Client: The target is a catechol 2,3-dioxygenase-like enzyme of the lactoylglutathione lyase family: MIDHLDHLVLTTADEAACIDFYTRVLGMRLESFGAGRSAFVFGAQKINLHVRGREFEPKAHLPVPGALDLCFIASVPLEDFIRHAEACGQRIIEGPVLRTGAAFRIRSVYLRDPDLNLIEVSERAEA

The starting nanobody, numbered sequentially, is: DVQLQASGGGSVQAGGSLRLSCVASQNIFKFSVMGWYRQVPGSQRERVALIVNGNTLYAGSVEGRFTISRDNAKNSIYLQMNNLKPEDSAVYYCRAYRGRTYWGQGTQVTVSS

Predicted starting complex, target first:
């Protein structure tokens, strides 16, 4: 029945900090849609953005800032991402380490977004 | 420290126009997110418009009527407000983000019917 994940929703406590992180640090594109709605677009996917206390309905039962644990596949070598993230003032909290991805093995680093969501950024690891 | 100075508020009849200005004490090139917020008594500040690396976002209630713009040479952002409505009456604040948030002082906009 289900083919793939189309999008998810991130609820943030700090819209400006969140936009800065996902656009400047992760390189996603900010887009607007509908009446006052926004998303971060990357590849063939998006993350719709809600602000805590002003979420659009219908919404998750508990749209708690900081509740997400996300893994992204980088479009650049992982070491280039690490240099970029550190130049943006981000701290890598774990990795590089090997992990099992959905389609292939991955090599990952971890950081926190402004809501302290766990953000894993990975590259394909060849077996 | 960064200081923001907002101006251009005033009184206008419904259907009128105002242009708000926000001047930064430092080069605004370094701010990743800048924007305008508004507040009516008894409510939280509401985002009106943001500008992010040339991309703009608007609250649904102002889209098509308000335009945010940025002039790096003048260290300024602007809010052009057209076709103003009584519900646009509020104190308007500019905001800049660079590792932390900086707020300007408010400028009052009053729209009479």
């Amino acid at each position: 029945m289900i083919d793939h994940l189309d999008h998810l929703v991130l609820t943030t406590a700090d819209e400006a900090a969140c936009i800065d992180f996902y656009t400047r640090v992760l390189g996603m594109r900010l887009e607007s849609f509908g009446a006052g709605r926004s998303a971060f677009v990357f590849g063939a996917q998006k993350i719709n953005l809600h602000v805590r206390g002003r979420e659009f309905e219908p919404k998750a039962h508990l749209p708690v800032p900081g509740a997400l644990d996300l893994c992204f596949i980088a479009s650049v070598p992982l070491e280039d991402f690490i240099r970029h993230a550190e130049a943006c003032g981000q701290r890598i909290i774990e990795g590089p380490v090997l992990r099992t991805g959905a389609a292939f093995r991955i090599r990952s680093v971890y950081l926190r977004d402004p809501d302290l969501n766990l953000i894993e950024v990975s590259e394909r690891a060849e077996a | 420290d960064v200081q923001l100075q907002a101006s251009g508020g005033g009184s206008v009849q419904a259907g009128g126009s105002l242009r708000l200005s926000c001047v930064a004490s430092q080069n605004i090139f370094k701010f990743s997110v800048m924007g305008w917020y508004r507040q009516v008594p008894g409510s939280q500040r509401e985002r009106v418009a943001l500008i992010v690396n040339g991309n703009t976002l608007y609250a649904g209630s102002v889209e098509g009527r308000f335009t945010i713009s940025r002039d790096n040479a003048k260290n300024s952002i602007y809010l052009q407000m057209n076709n103003l409505k009584p519900e646009d009456s509020a104190v308007y604040y500019c905001r800049a983000y660079r590792g932390r948030t900086y707020w300007g002082q408010g400028t009052q906009v009053t729209v009479s019917s």

Where do they meet?

Consultant: Mainly along a target helix spanning E15 to R24, and on neighboring strands. The binder's S32 hydrogen-bonds to target D20, while its V33, V52 and Y97 pack against the helix. Binder R47 and R95 form salt bridges with target E15 and D14. All structures and binding effects here are computed, not measured.

Client: If the starting design acquires V33I, which way does binding move?

Consultant: Downward, most likely. Like valine, isoleucine at this CDR1 position touches target A16, I19 and D20, but binder L57 loses target S38 and binder Y97 loses A16. The extra carbon may nudge the partners apart.

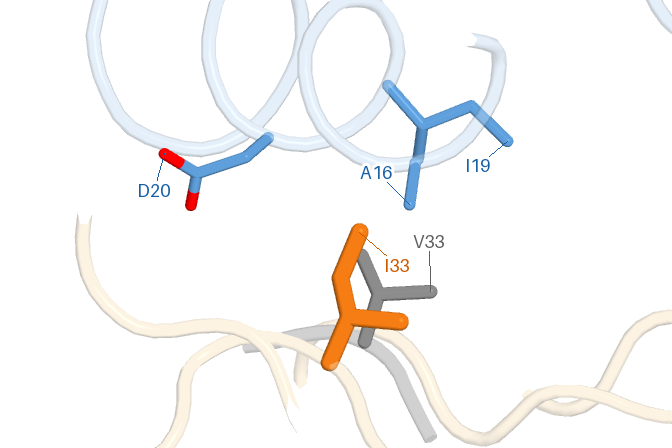
V33I beside target A16, I19 and D20, with the old side chain gray, the new one orange and target residues blue. Each close-up shows one of several predicted models, with close polar atoms joined by dashes; some don't hold up in repeat predictions, and the text doesn't count them.

Client: Does G99N strengthen or weaken the complex?

Consultant: It is predicted to strengthen it. The CDR3 glycine has no stable contact, whereas asparagine hydrogen-bonds to target R24, and binder R98 now packs there too. A small polar side chain seems to suit this end of the helix. This variant becomes the parent.

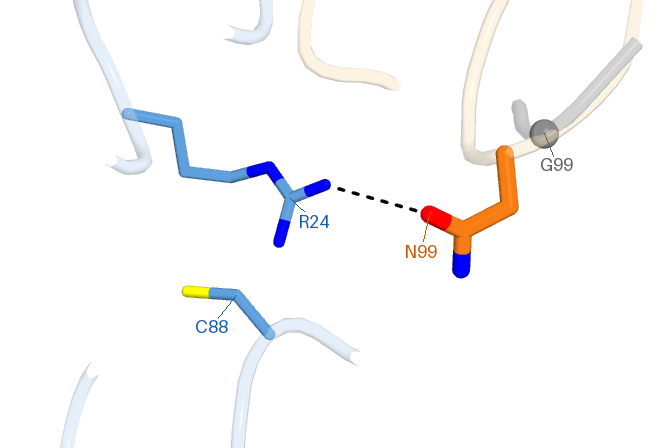
G99N with target R24 and C88.

Client: Describe the binding consequence of Y58L.

Consultant: None, as modeled. Tyrosine and leucine at this CDR2 position both only graze target G36, so the ring has little to lose. The parent stays.

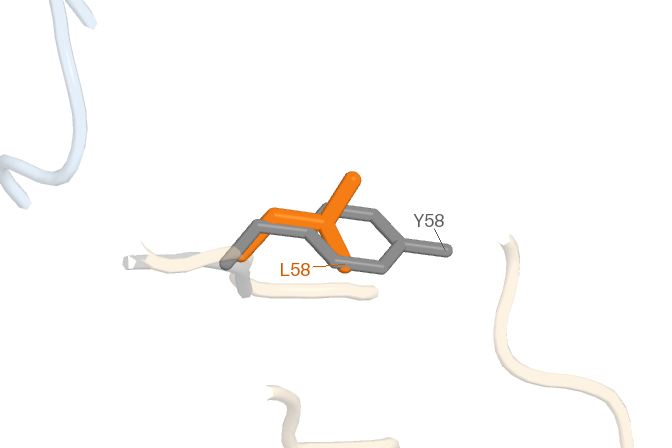
Y58L, with no target residue near enough to draw.

Client: What's the effect of Y58F?

Consultant: Neutral, by prediction. Phenylalanine drops the hydroxyl and brushes target G36 just as lightly, so it isn't kept either.

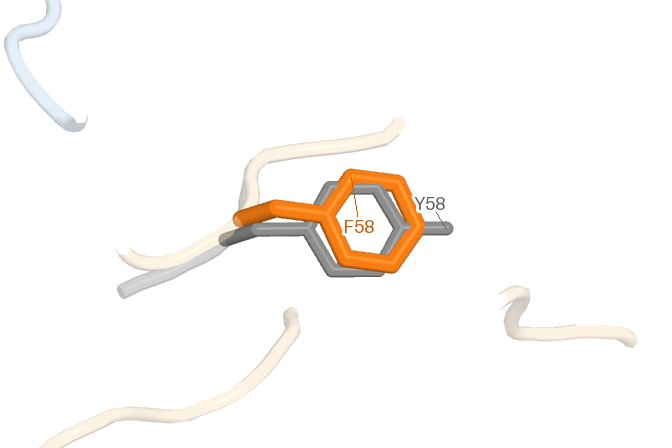
Y58F, with no target residue in drawing range.

Client: Suppose the parent, now carrying N99, acquires V33I. Where does binding go?

Consultant: Sharply downward, most likely. Isoleucine again keeps valine's three partners and the same two neighboring contacts disappear, but binder L50 also leaves target E15. A mutation can keep its own contacts while disturbing those around it.

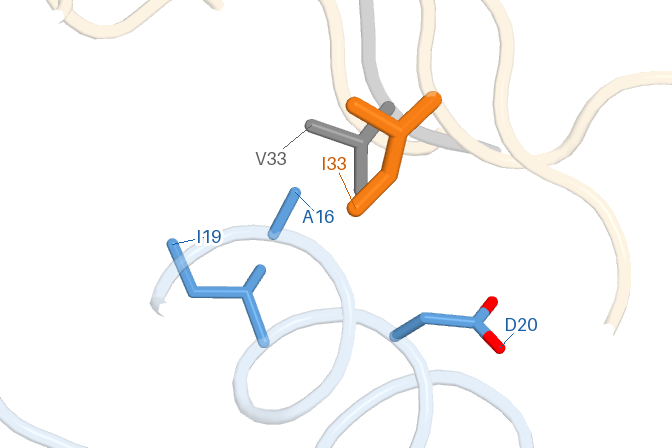
V33I in the N99 parent, with target A16, I19 and D20.

Client: Does Y97M strengthen or weaken the complex?

Consultant: It weakens it in the prediction. The CDR3 tyrosine covers target A16, A17 and D20, while methionine misses A16. Binder N99 trades its R24 hydrogen bond for one to target Q90 and one from its backbone to D20, and binder S32 gains packing on R24. These shifts don't clearly explain the drop. Tyrosine stays.

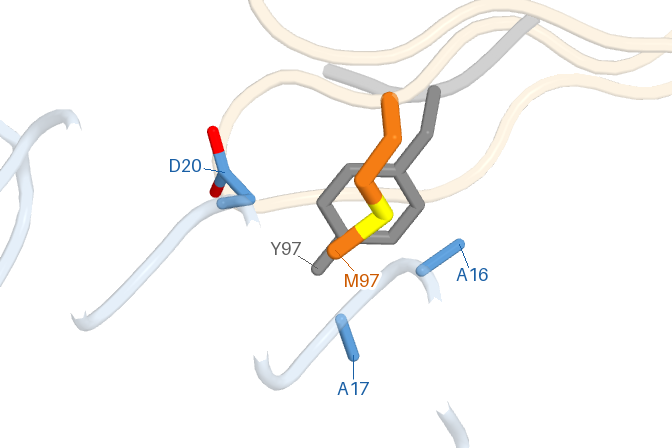
Y97M with target A16, A17 and D20.

Client: What is the consequence of N99D?

Consultant: None is predicted. Aspartate might seem a natural partner for target R24, yet it only skims the arginine that asparagine hydrogen-bonds to. That bond appears dispensable, though the parent keeps N99.

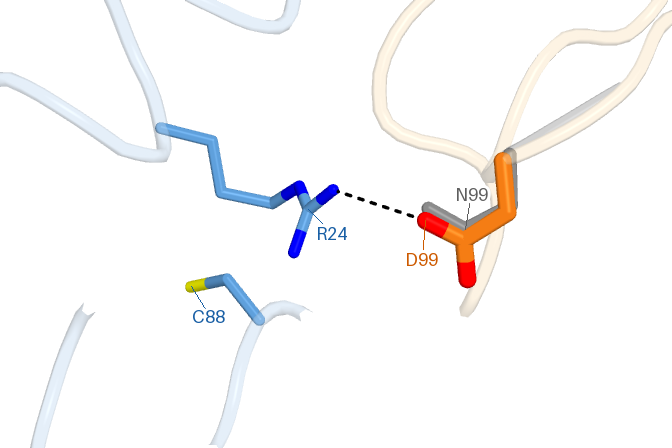
N99D with target R24 and C88.

Client: What's the effect of V33K/R95I?

Consultant: Strongly negative, as computed. No reliable binding pose emerges, so the new contacts are unknown. Lysine puts a long, charged side chain where valine fits against the helix, and isoleucine cannot replace the CDR3 arginine's salt bridge to target D14. Either or both could be responsible.

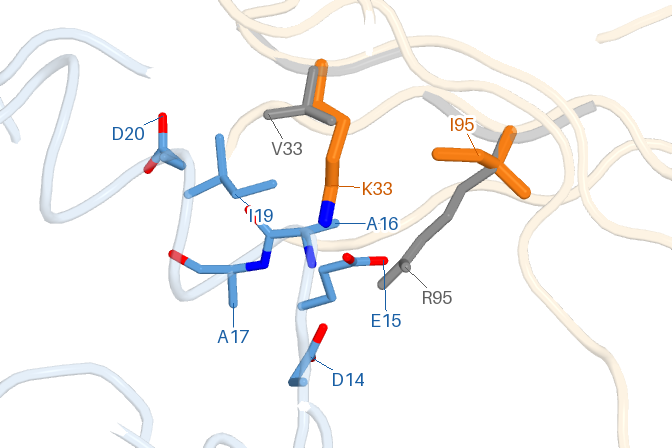
V33K/R95I laid onto the parent's pose, with target D14, E15, A16, A17, I19 and D20.

Client: If the parent acquires N55V, which way does binding move?

Consultant: Upward, most likely. The CDR2 asparagine hydrogen-bonds to the backbone of target L30, whereas valine packs against that leucine. Binder N99 also gains a hydrogen bond to the backbone of target C88. Nonpolar contact plausibly pays better here, since a polar group must shed water to bond. This is the new parent.

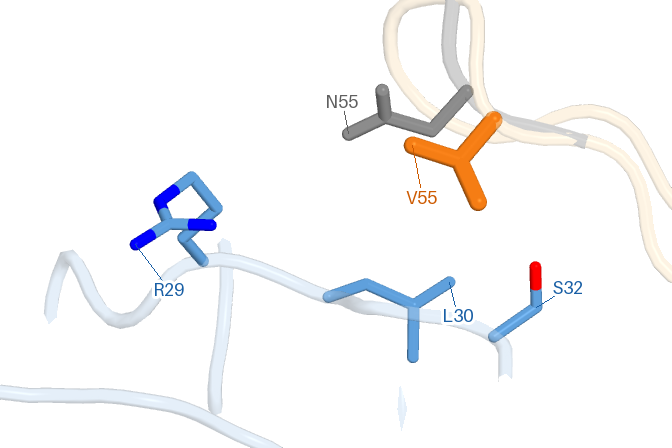
N55V with target R29, L30 and S32.

Client: Does V33F strengthen or weaken the complex?

Consultant: It is expected to weaken it greatly, and the model finds no dependable pose. If isoleucine already crowds valine's place against target A16, I19 and D20, a rigid ring probably cannot fit at all.

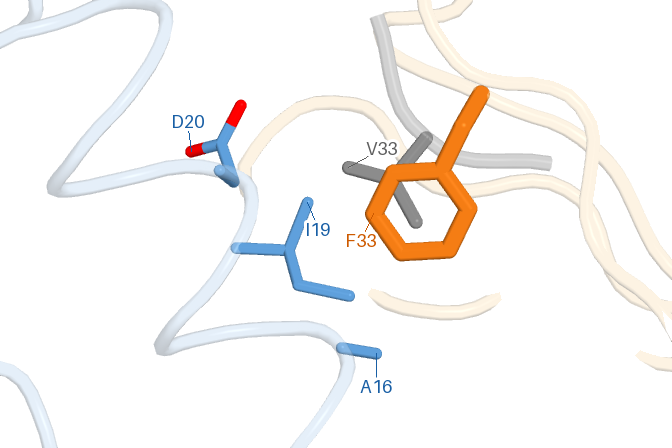
V33F with target A16, I19 and D20.

Client: Give me a verdict on S32T/G54E.

Consultant: Improvement, as predicted. Threonine in CDR1 keeps serine's hydrogen bond to target D20 and adds packing there. Position 54 in CDR2 has no lasting contact as glycine or glutamate. Binder V33 loses D20, while binder N99 gives up target R24 and C88 and bonds to D20 through its own backbone. Threonine's methyl is a plausible contributor, but neither mutation is seen alone. Both enter the parent.

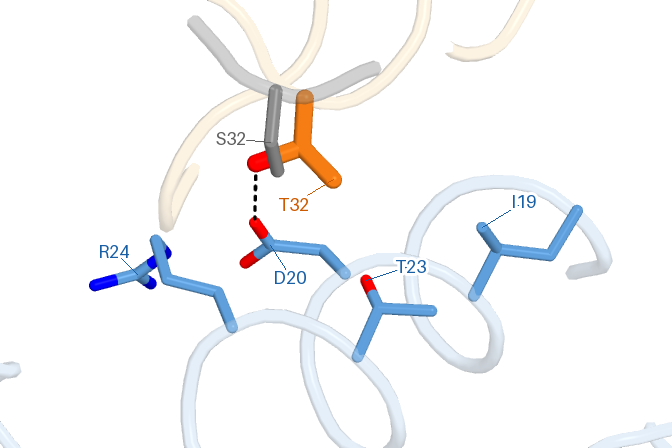
S32T with target I19, D20, T23 and R24.

Client: What's the effect of N53G?

Consultant: Neutral in the model. Neither residue at this CDR2 position engages the target consistently, and the parent keeps asparagine.

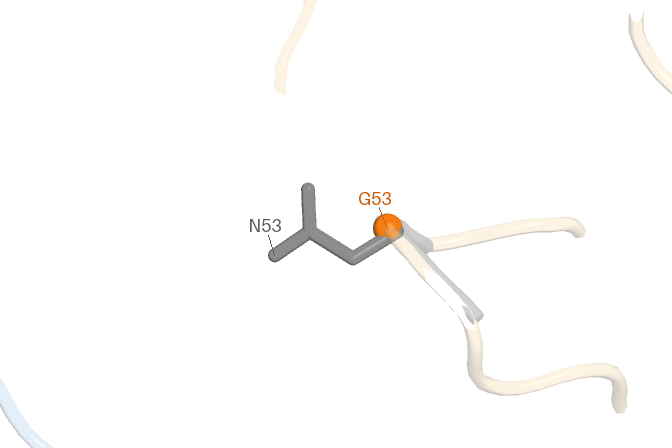
N53G, with no target residue close enough to show.

Client: With N99L added to the parent, where does binding go?

Consultant: Far downward, most likely. The backbone hydrogen bond to target D20 disappears, and leucine hardly meets target R24 and C88. Binder L57 gains packing on target S32, evidently too little to compensate. Since aspartate is tolerated, this spot seems to prefer small polar residues, perhaps for the loop shape they allow.

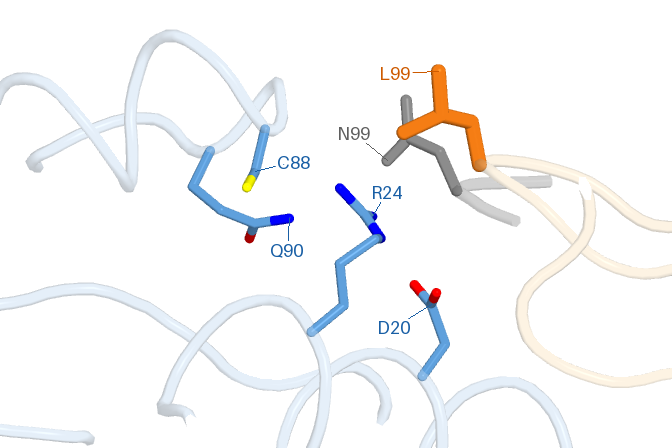
N99L with target D20, R24, C88 and Q90.

Client: Does T56L strengthen or weaken the complex?

Consultant: Neither, by prediction. Although it follows V55 in CDR2, this position makes no persistent contact with either side chain, so the added nonpolar surface goes unused. T56 stays.

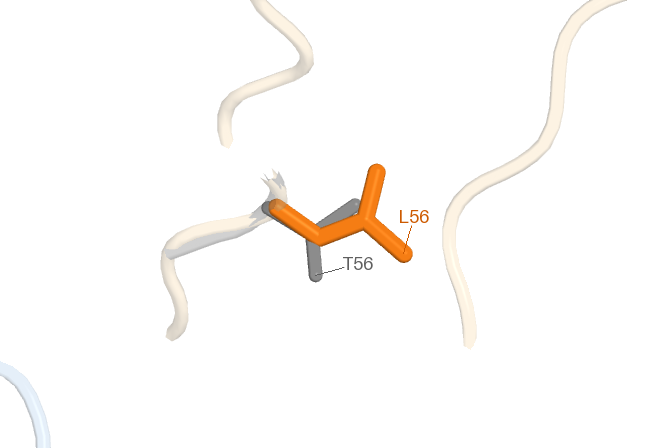
T56L, with no target residue near enough to show.

Client: Describe the consequence of Y97D.

Consultant: None, as computed. Aspartate keeps only target A16 of tyrosine's three partners, while binder V33 regains target D20 and binder N99 hydrogen-bonds to target Q90. Those gains may offset the loss, but the contacts don't settle why aspartate is tolerated when methionine, in an earlier parent, is not. The parent is unchanged.

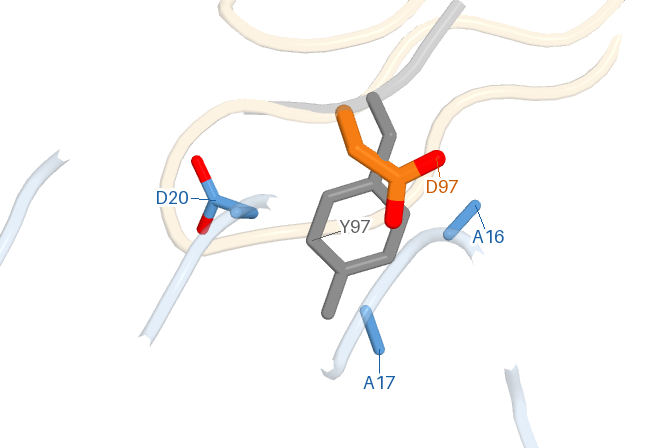
Y97D with target A16, A17 and D20.

Client: What's the effect of Y97F?

Consultant: Neutral, in the prediction. Phenylalanine covers target A16, A17 and D20 as tyrosine does, so the hydroxyl seems unnecessary. Y97 remains.

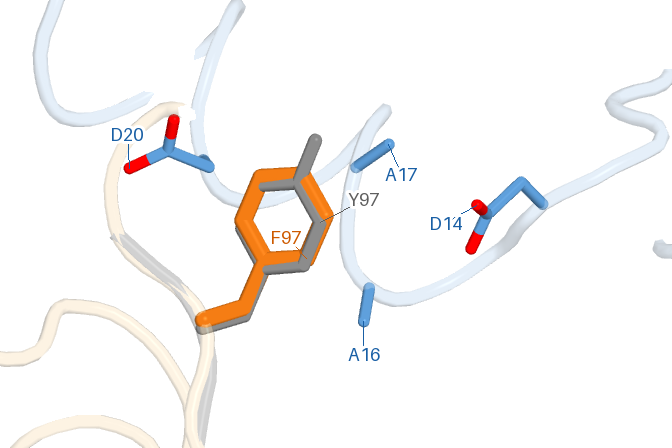
Y97F with target D14, A16, A17 and D20.

Client: If the parent acquires V52L, which way does binding move?

Consultant: Downward, most likely. The CDR2 valine spans target I19 and L30, linking helix and strand. Leucine keeps only L30, and binder V33 loses I19 too. The longer side chain probably fits this patch less well, and it is not kept.

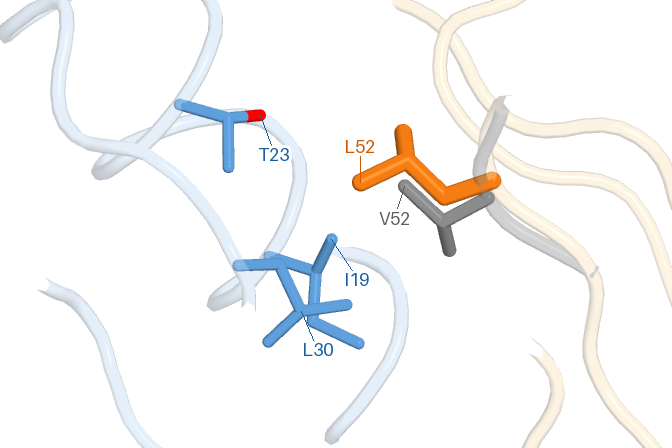
V52L with target I19, T23 and L30.

Client: Which design comes out best overall?

Consultant: The one carrying S32T/G54E/N55V/G99N, predicted to bind far better than the start, with a confidently modeled interface: DVQLQASGGGSVQAGGSLRLSCVASQNIFKFTVMGWYRQVPGSQRERVALIVNEVTLYAGSVEGRFTISRDNAKNSIYLQMNNLKPEDSAVYYCRAYRNRTYWGQGTQVTVSS

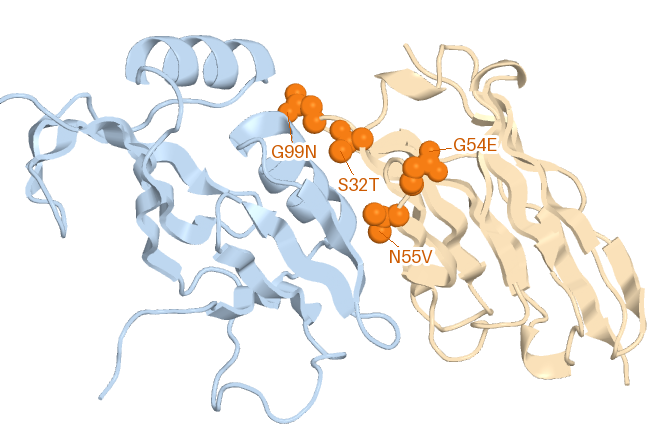
The final complex, with the target pale blue, the binder pale orange and side chains that differ from the start as orange spheres.

Client: So what does this target want from a binder?

Consultant: The predictions favor compact nonpolar side chains at the center: binder V33 on target A16 and I19, V52 between target I19 and L30, and V55 on L30. Binder L50 and L57 extend the packing to target E15 and S38.

Around that center, they favor hydrogen bonds to target D20, from binder T32 and from the backbone of a small polar residue at 99. Binder R47 and R95 pair with target E15 and D14, though neither is varied alone. R47 also lies near the like-charged target R54, as binder R98 does near target R24, and the cost of that is untested.

Binder position 97 accepts tyrosine, phenylalanine or aspartate, and the changes tried at 53, 56 and 58 make little difference. The predictions argue against methionine at 97, leucine at 99 and, most consistently, enlarging the valines at 33 and 52.